Replacements in a minibinder against ribosome-binding factor A

The surface covered by the binder on its target, bacterial ribosome-binding factor A, ran from a helix and the loop after it, across neighbouring strands, to a helix near the C-terminus. It mixed nonpolar side chains with threonines and basic residues.

Target sequence: MARIRIGRLESELTKIITRTISAKLRDKNLAFITIRNLELSNDMSYAKIFYTFIGKMNKKNVQTALEKSSGVFKSEIAKAKFMRKIPNLIFQFDDISEKTRSLDDIFEKIHAEQDKNENT

The starting binder was a 65-residue design with two helices, and it could not be placed on the target with confidence.

Starting sequence: SSELEEEYRRFKDIAEEYMRMYVRLENNPASEEDWREFERMGIRFHEAHREFLDVLRRYLEREEQ

Predicted structure:
Amino acid sequence: MARIRIGRLESELTKIITRTISAKLRDKNLAFITIRNLELSNDMSYAKIFYTFIGKMNKKNVQTALEKSSGVFKSEIAKAKFMRKIPNLIFQFDDISEKTRSLDDIFEKIHAEQDKNENT
Amino acid sequence: SSELEEEYRRFKDIAEEYMRMYVRLENNPASEEDWREFERMGIRFHEAHREFLDVLRRYLEREEQ
């Protein structure tokens, strides 16, 4: 029962935060931030928000921008009126994004080893 | 080609379209309908990003085994 309710709240929070990034902040530094997962504490006092991004962006600058936008996120959550208590928002960078940035290097290495000059 | 390369290419195409749309809105007067269209494209972008990351995660897990 409580876990099912928490899961529904997590889904609603994720939608609101994603929409706020895309439409309300209108900030080029945040436009490409993707929320991967959100974990709401059992007492709903905090929400841990796992994010990633594409491109060459400084993690510290992205983290700071998200934290500075916390008031806007909380305001949008409050407007939706599905929670009495608005949780504190804790933004946490997702390590898989580091591997995503190296992906072009992986494909370049694979394609270089397959050098089509030898086949053509 | 591998599933990873195909999903990456698909994700890149969507991401580039989204970026071009953002730049256009930043440099030109935009109506609320223009911004709603951008929101819809942002949903496509985030979905494609998550799908690609799921494929990437599976690839990396197989490499560690």
């Amino acid at each position: 029962m409580a876990r099912i309710r928490i899961g529904r709240l997590e889904s609603e929070l994720t939608k609101i935060i994603t929409r706020t990034i895309s439409a309300k902040l209108r900030d080029k530094n945040l436009a490409f931030i993707t929320i991967r997962n959100l974990e709401l504490s059992n007492d709903m006092s905090y929400a841990k928000i796992f994010y990633t991004f594409i491109g060459k962006m400084n993690k510290k600058n992205v983290q700071t921008a998200l934290e500075k936008s916390s008031g806007v996120f909380k305001s949008e959550i409050a407007k939706a009126k599905f929670m009495r208590k608005i949780p504190n928002l804790i933004f946490q960078f997702d390590d898989i994004s580091e591997k995503t940035r190296s992906l072009d290097d992986i494909f370049e290495k694979i394609h270089a080893e397959q050098d089509k000059n030898e086949n053509t | 080609s591998s599933e990873l390369e195909e999903e990456y290419r698909r994700f890149k195409d969507i991401a580039e379209e989204y970026m071009r749309m953002y730049v256009r809105l930043e440099n030109n007067p935009a109506s609320e309908e223009d911004w709603r269209e951008f929101e819809r494209m942002g949903i496509r972008f985030h979905e494609a990003h998550r799908e690609f990351l799921d494929v990437l995660r599976r690839y990396l897990e197989r490499e560690e085994q």

All structures and binding effects below, however plausible, were computed rather than measured. Each mutant carried one replacement in the running best, which at first was the starting design.

Mutant 1. F38M: predicted binding held about steady versus the running best. The starting design gave no reliable contacts for F38, in the binder's second helix, and the methionine made no lasting contact with the target. The replacement was not kept.

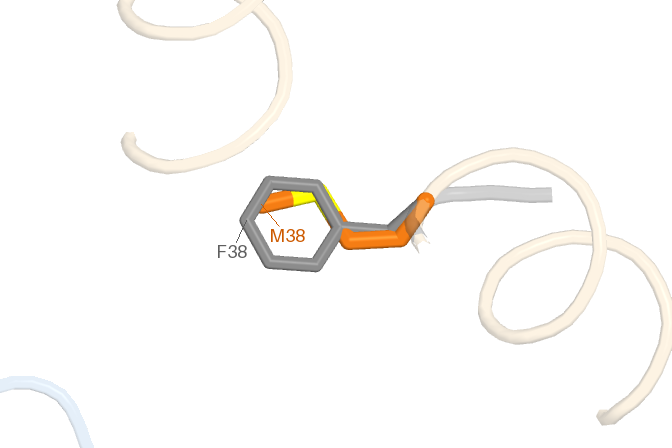
F38M, with the old binder laid onto the new pose and no target residue near enough to draw; close-ups show the old side chain gray, the new one orange and target residues blue. Here and below, any dashes link polar atoms that lie close in one sampled model; the text follows the consensus of the predictions, so the two can differ.

Mutant 2. Introducing R50S into the binder left its predicted affinity about the same. The binder's placement was uncertain with either arginine or serine at this second-helix position, so there were no contacts to compare. R50 stayed.

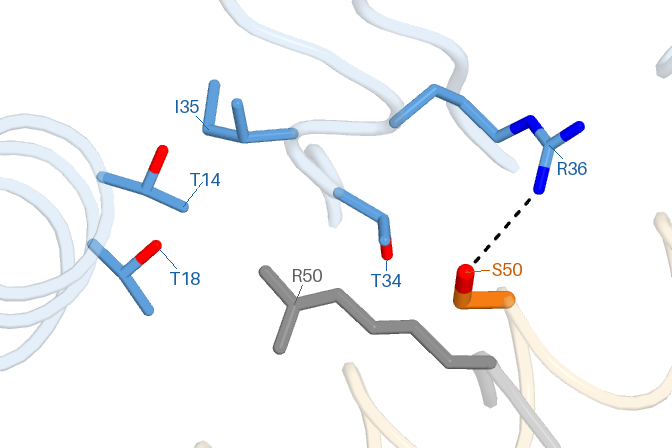
R50S with target T14, T18, T34, I35 and R36.

Mutant 3. Following H46M, the binder was predicted to bind the target far more tightly. With histidine at this second-helix position it had no settled placement, whereas the methionine packed against target T18 and S22 on the helix and T34 on the strand. A flexible, nonpolar side chain probably fitted between those elements better than a rigid, polar ring. This mutant became the running best.

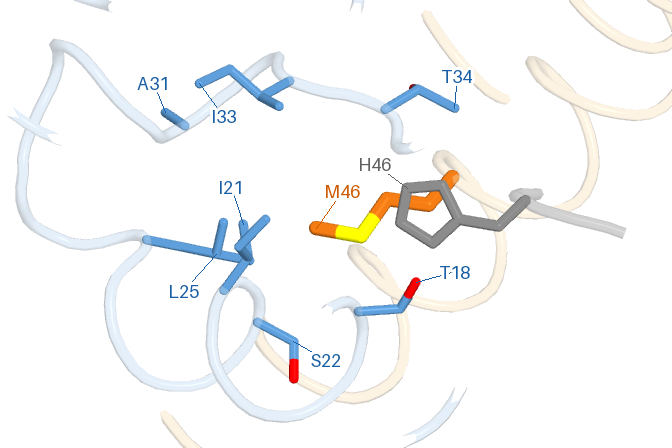
H46M with target T18, I21, S22, I33 and T34.

Mutant 4. The E32R variant was dropped, as it was predicted to bind far worse. Binder E32, at the start of the second helix, had formed a salt bridge with target R26; with arginine, the binder no longer had a dependable pose. Turning an attraction into a repulsion may have been enough to unsettle it.

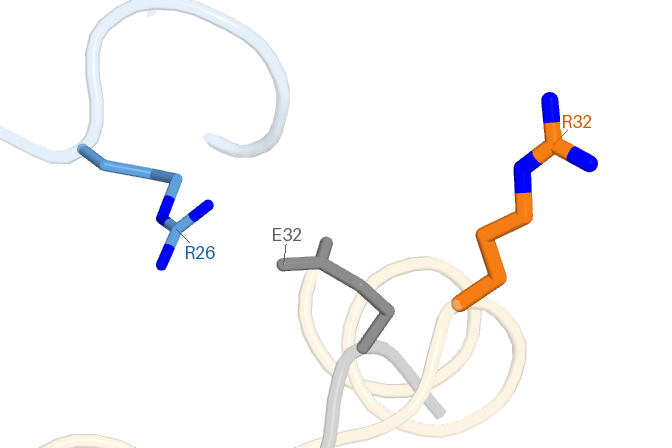
E32R with target R26.

Mutant 5. L53V: computed binding deteriorated sharply versus the running best. Binder L53, on the second helix, had only grazed target R36, T52 and I96, yet valine left the whole placement uncertain. Such light contacts hardly explained the loss, though valine's shorter reach and lower helix propensity may have contributed. L53 was retained.

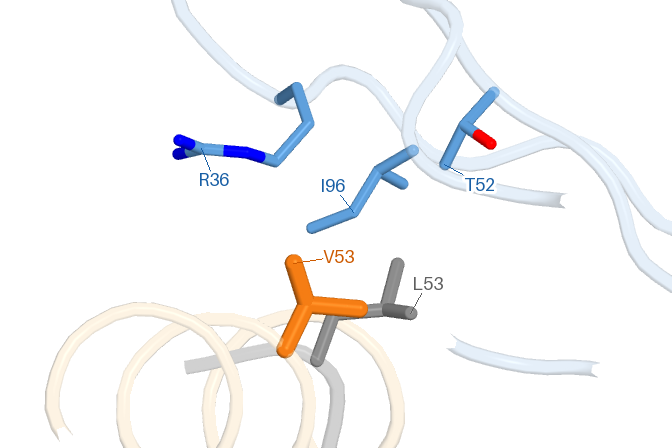
L53V with target R36, T52 and I96.

Mutant 6. Introducing G42K into the binder raised its predicted affinity. The second-helix glycine had just brushed target L25. Lysine lay against target I21, S22 and A31 and hydrogen-bonded to the backbone of I21 and L30, suggesting that both its hydrocarbon stem and its amino tip were useful. Binder Y18 and F38 lost their packing against target L25, and binder E32 lost its salt bridge to target R26, but the new contacts apparently outweighed these. G42K joined H46M in the running best.

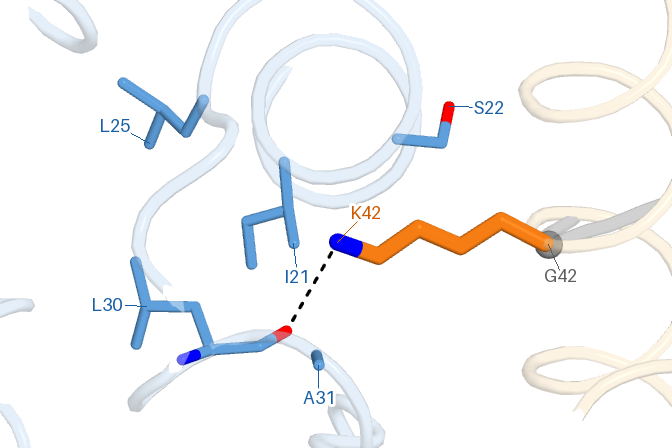
G42K with target I21, S22, L25, L30 and A31.

Mutant 7. Following M46L, the binder was expected to bind far less tightly. M46 had been resting against target T18 and I21, and with leucine no reliable pose emerged. Both residues are nonpolar, so shape was the likely cause: branched leucine may not have fitted where the slender methionine did. M46 was kept.

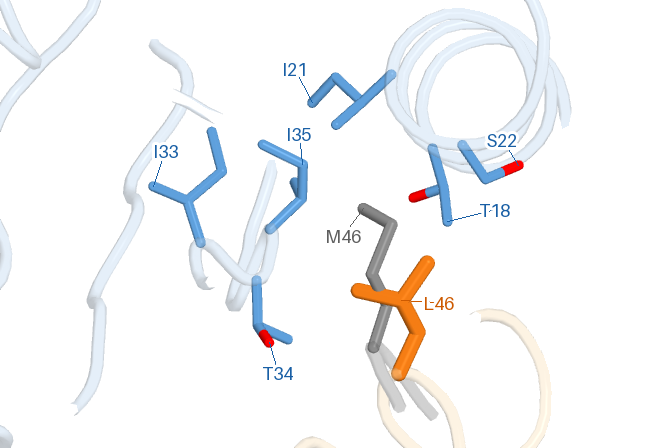
M46L with target T18, I21, S22, I33, T34 and I35.

Mutant 8. The F45Y variant was discarded for weaker predicted binding. Either ring at this second-helix position packed against target F32 and I54. Tyrosine added a hydrogen bond to the backbone of target F32, and binder Y18 gained packing with target A31, so the contacts alone did not account for the decline. Partly burying the hydroxyl may have cost more than its bond returned.

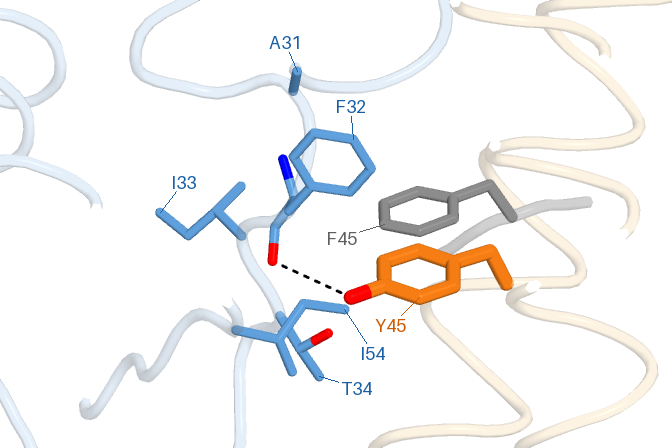
F45Y with target A31, F32, I33, T34 and I54.

Mutant 9. E39D: modelled binding stayed about level with the running best. Both acids packed against target A23 from the second helix, and the shorter aspartate also made a salt bridge with target R26. That brought no clear benefit, perhaps because water competes for charged groups at a surface. E39 stayed.

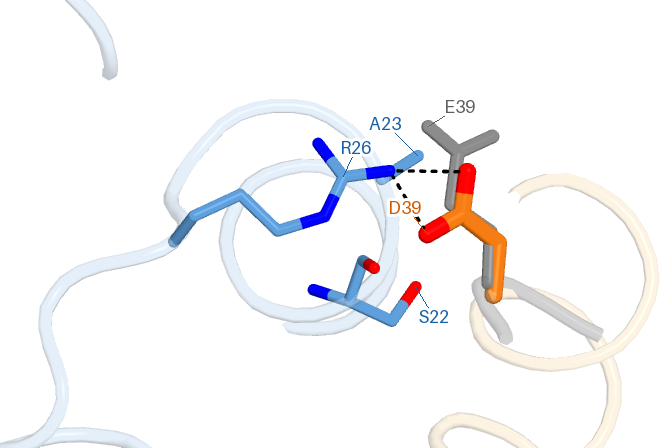
E39D with target S22, A23 and R26.

Mutant 10. Introducing E5D into the binder roughly preserved its predicted affinity. E5, early in the first helix, had packed against target F107 and hydrogen-bonded to target H111. The shorter aspartate held neither contact, which suggested that they contributed little. The replacement was not carried forward.

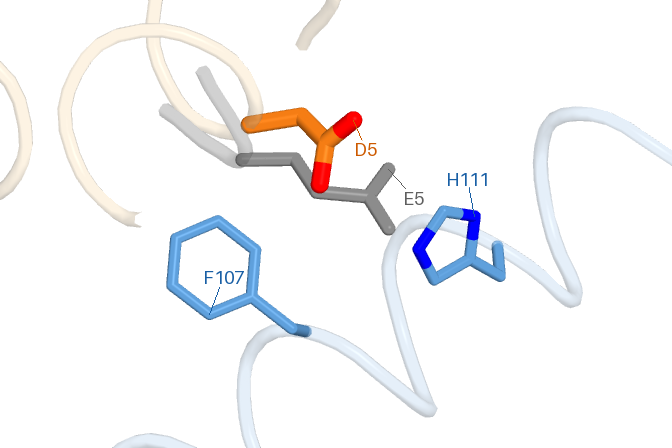
E5D with target F107 and H111.

Mutant 11. Following E63L, the binder was predicted to bind about as tightly as the running best. Neither residue, at the end of the second helix, engaged the target consistently. Elsewhere, binder Y8 gained a hydrogen bond and binder K12 a salt bridge to target D104, and binder L56 met target I96, all without evident benefit. E63 remained.

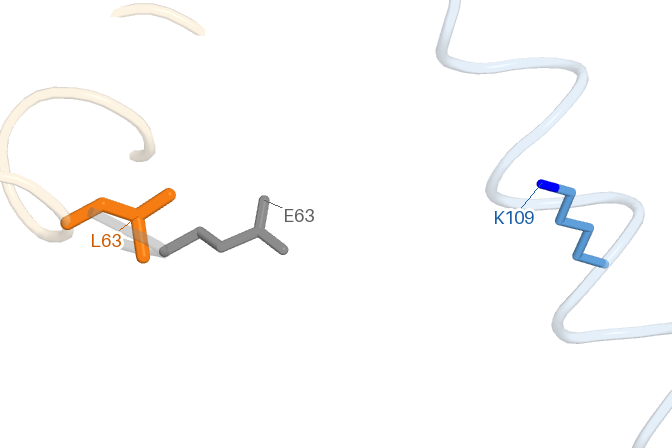
E63L with target K109.

Mutant 12. The E26S variant was rejected, with worse computed binding. Binder E26, late in the first helix, had formed a salt bridge with target K28, while the short, neutral serine found no steady partner. New packing of binder E5, Y18 and W35 against target H111, A31 and L25, respectively, did not compensate. This particular charge pair therefore seemed to matter.

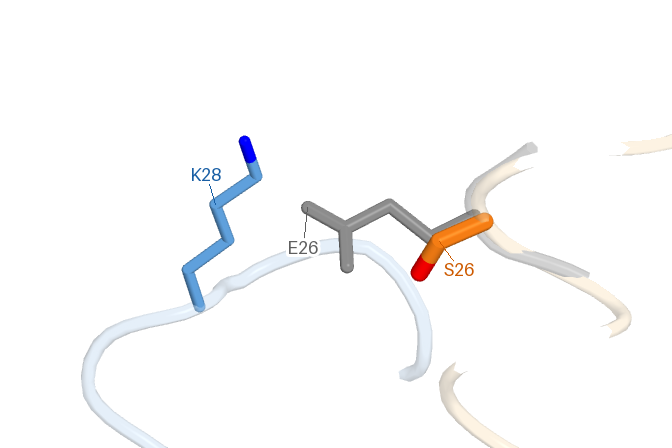
E26S with target K28.

Mutant 13. E63Y: predicted binding held about steady. Like glutamate and leucine at this position, tyrosine had no persistent contact with the target. Binder M46, R50 and F52 picked up packing against target I33, R36 and T100, respectively, but the running best was unchanged.

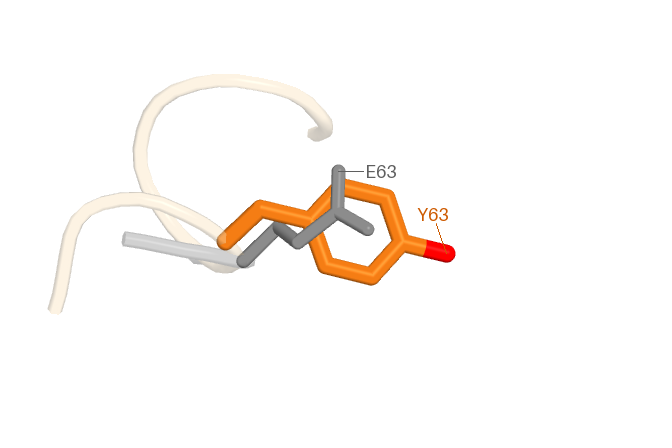
E63Y, with the old binder laid onto the new pose and no target residue near enough to draw.

Mutant 14. Introducing L53Q into the binder kept its modelled affinity about the same. Leucine had lightly touched target T52 and I96. Glutamine packed against target R36, T52 and I96 and hydrogen-bonded to D95 and the I96 backbone. Binder E5, H49 and R50 gained packing with target H111, F53 and R36, respectively, while binder K42 lost its packing with target I21. The cost of desolvating the amide may have offset the gains. Unlike valine, glutamine has at least leucine's reach and suits a helix, which could explain why it was tolerated. L53 stayed.

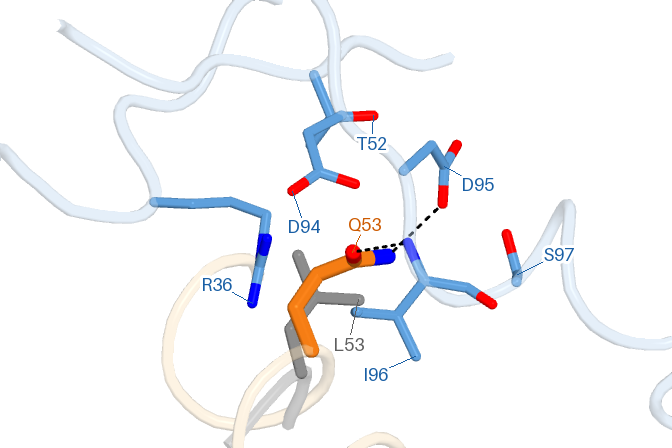
L53Q with target R36, T52, D95 and I96.

Mutant 15. Following E39R, the binder was expected to bind about as tightly as before. Arginine kept the glutamate's packing against target A23 but brought a positive charge near target R26. Taken with E39D, this suggested that charge mattered little at position 39. The replacement was not adopted.

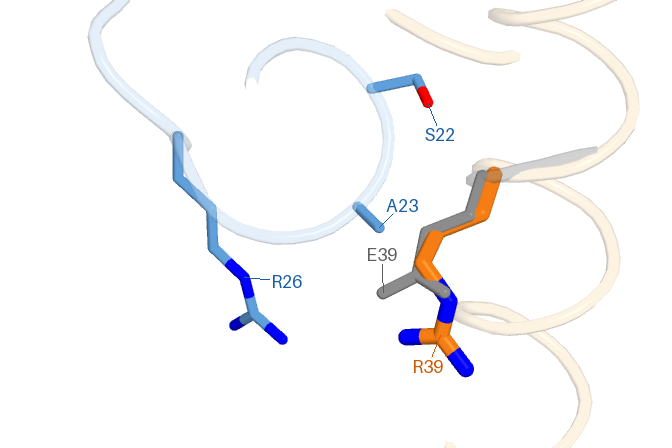
E39R with target S22, A23 and R26.

Mutant 16. The I43L variant was a keeper, predicted to bind the target better. The second-helix isoleucine had packed against target T18 and S22, and leucine lay against R19 and S22 instead. Binder E39 gained a salt bridge to target R26, and binder M46 and L56 gained packing with target S22 and I96, respectively. Moving the branch point away from the backbone may have let the binder helix sit better against the target helix. The running best now carried G42K/I43L/H46M.

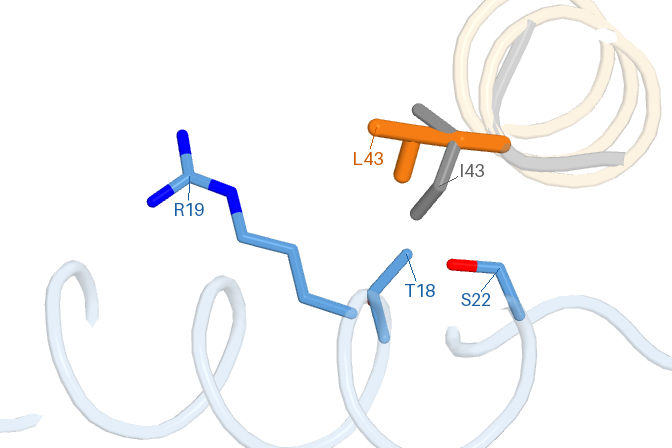
I43L with target T18, R19 and S22, the old binder laid onto the new pose.

Mutant 17. M46P: predicted binding deteriorated greatly versus the running best. Methionine had packed against target T18, I21, S22 and I33, whereas proline only skimmed T18, S22, I33 and T34. Binder W35 lost its contact with target R26, and binder E39 lost those with A23 and R26. New hydrogen bonds from binder K42 and R50 to the backbone of target S22 and I35, respectively, did not make up for this. Proline probably both underfilled the site and distorted the helix, and it was dropped.

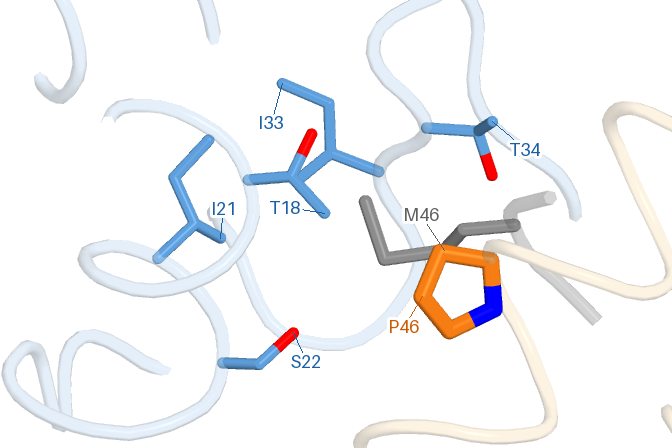
M46P with target T18, I21, S22, I33 and T34.

Mutant 18. Introducing A15S into the binder left its computed affinity essentially unchanged. The first-helix alanine had no regular target contact, and serine only just reached target I54. Binder L56 exchanged target I96 for L103, apparently an even trade of nonpolar partners. A15 was retained.

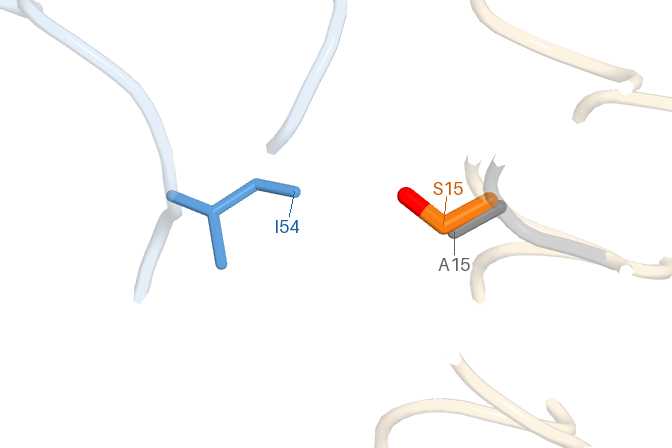
A15S with target I54, the old binder laid onto the new pose.

Mutant 19. Following V23L, the binder was predicted to bind about as tightly as the running best. Neither side chain at this first-helix position kept in touch with the target, so the extra bulk presumably had nothing to act on. V23 stayed.

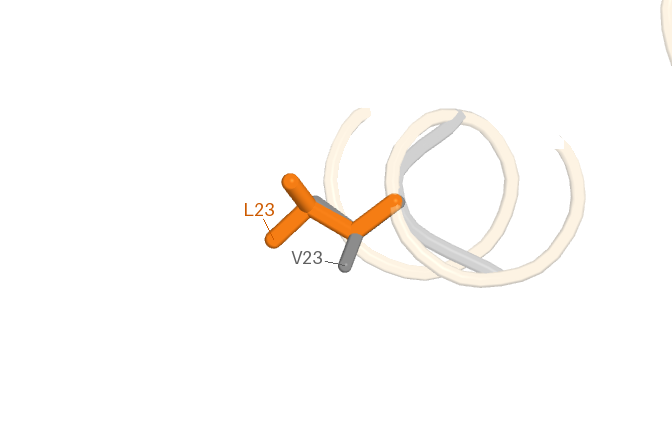
V23L, with the old binder laid onto the new pose and no target residue near enough to draw.

The best design overall was mutant 16, G42K/I43L/H46M. It was predicted to bind far better than the start, with a confidently modelled interface.

Final sequence: SSELEEEYRRFKDIAEEYMRMYVRLENNPASEEDWREFERMKLRFMEAHREFLDVLRRYLEREEQ

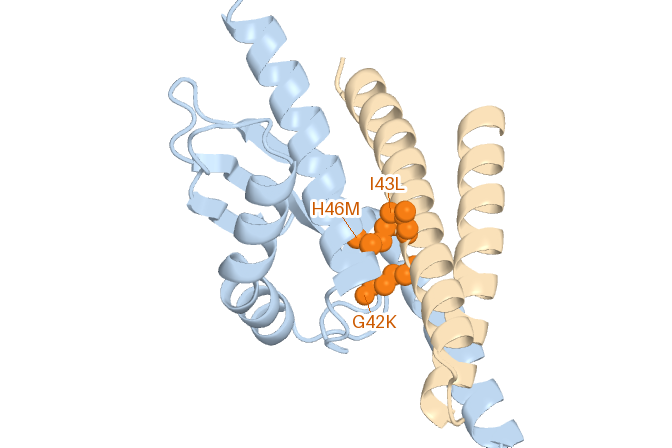
The final complex, with the target pale blue, the binder pale orange and the side chains that differ from the start as orange spheres.

The predictions favored a binder whose second helix fitted closely against target T18 to S22 and the adjoining loop and strand. At binder position 46 they favored flexible, unbranched methionine; at 42, a lysine long enough to reach the target backbone; and at 43, leucine over isoleucine. They also preferred phenylalanine at 45, against target F32 and I54, and an acid at 26, opposite target K28. Position 53 accepted leucine or glutamine. In the final model, binder Y18, M19 and Y22 gathered around target F32, and binder Y8, F52, L56 and L60 met the target helix spanning I96 to L103, though none of these was varied.

The predictions disfavored histidine, leucine or proline at binder position 46, tyrosine at 45, valine at 53 and serine at 26. Arginine at 32 was also strongly disfavored, at least while E32 paired with target R26. The replacements tried at 5, 15, 23, 39 and 63 made little difference, and 38 and 50 were tested only before the binder had a settled pose. Added contacts often left predicted binding no better; the gains came from side chains of suitable length and shape at 42, 43 and 46.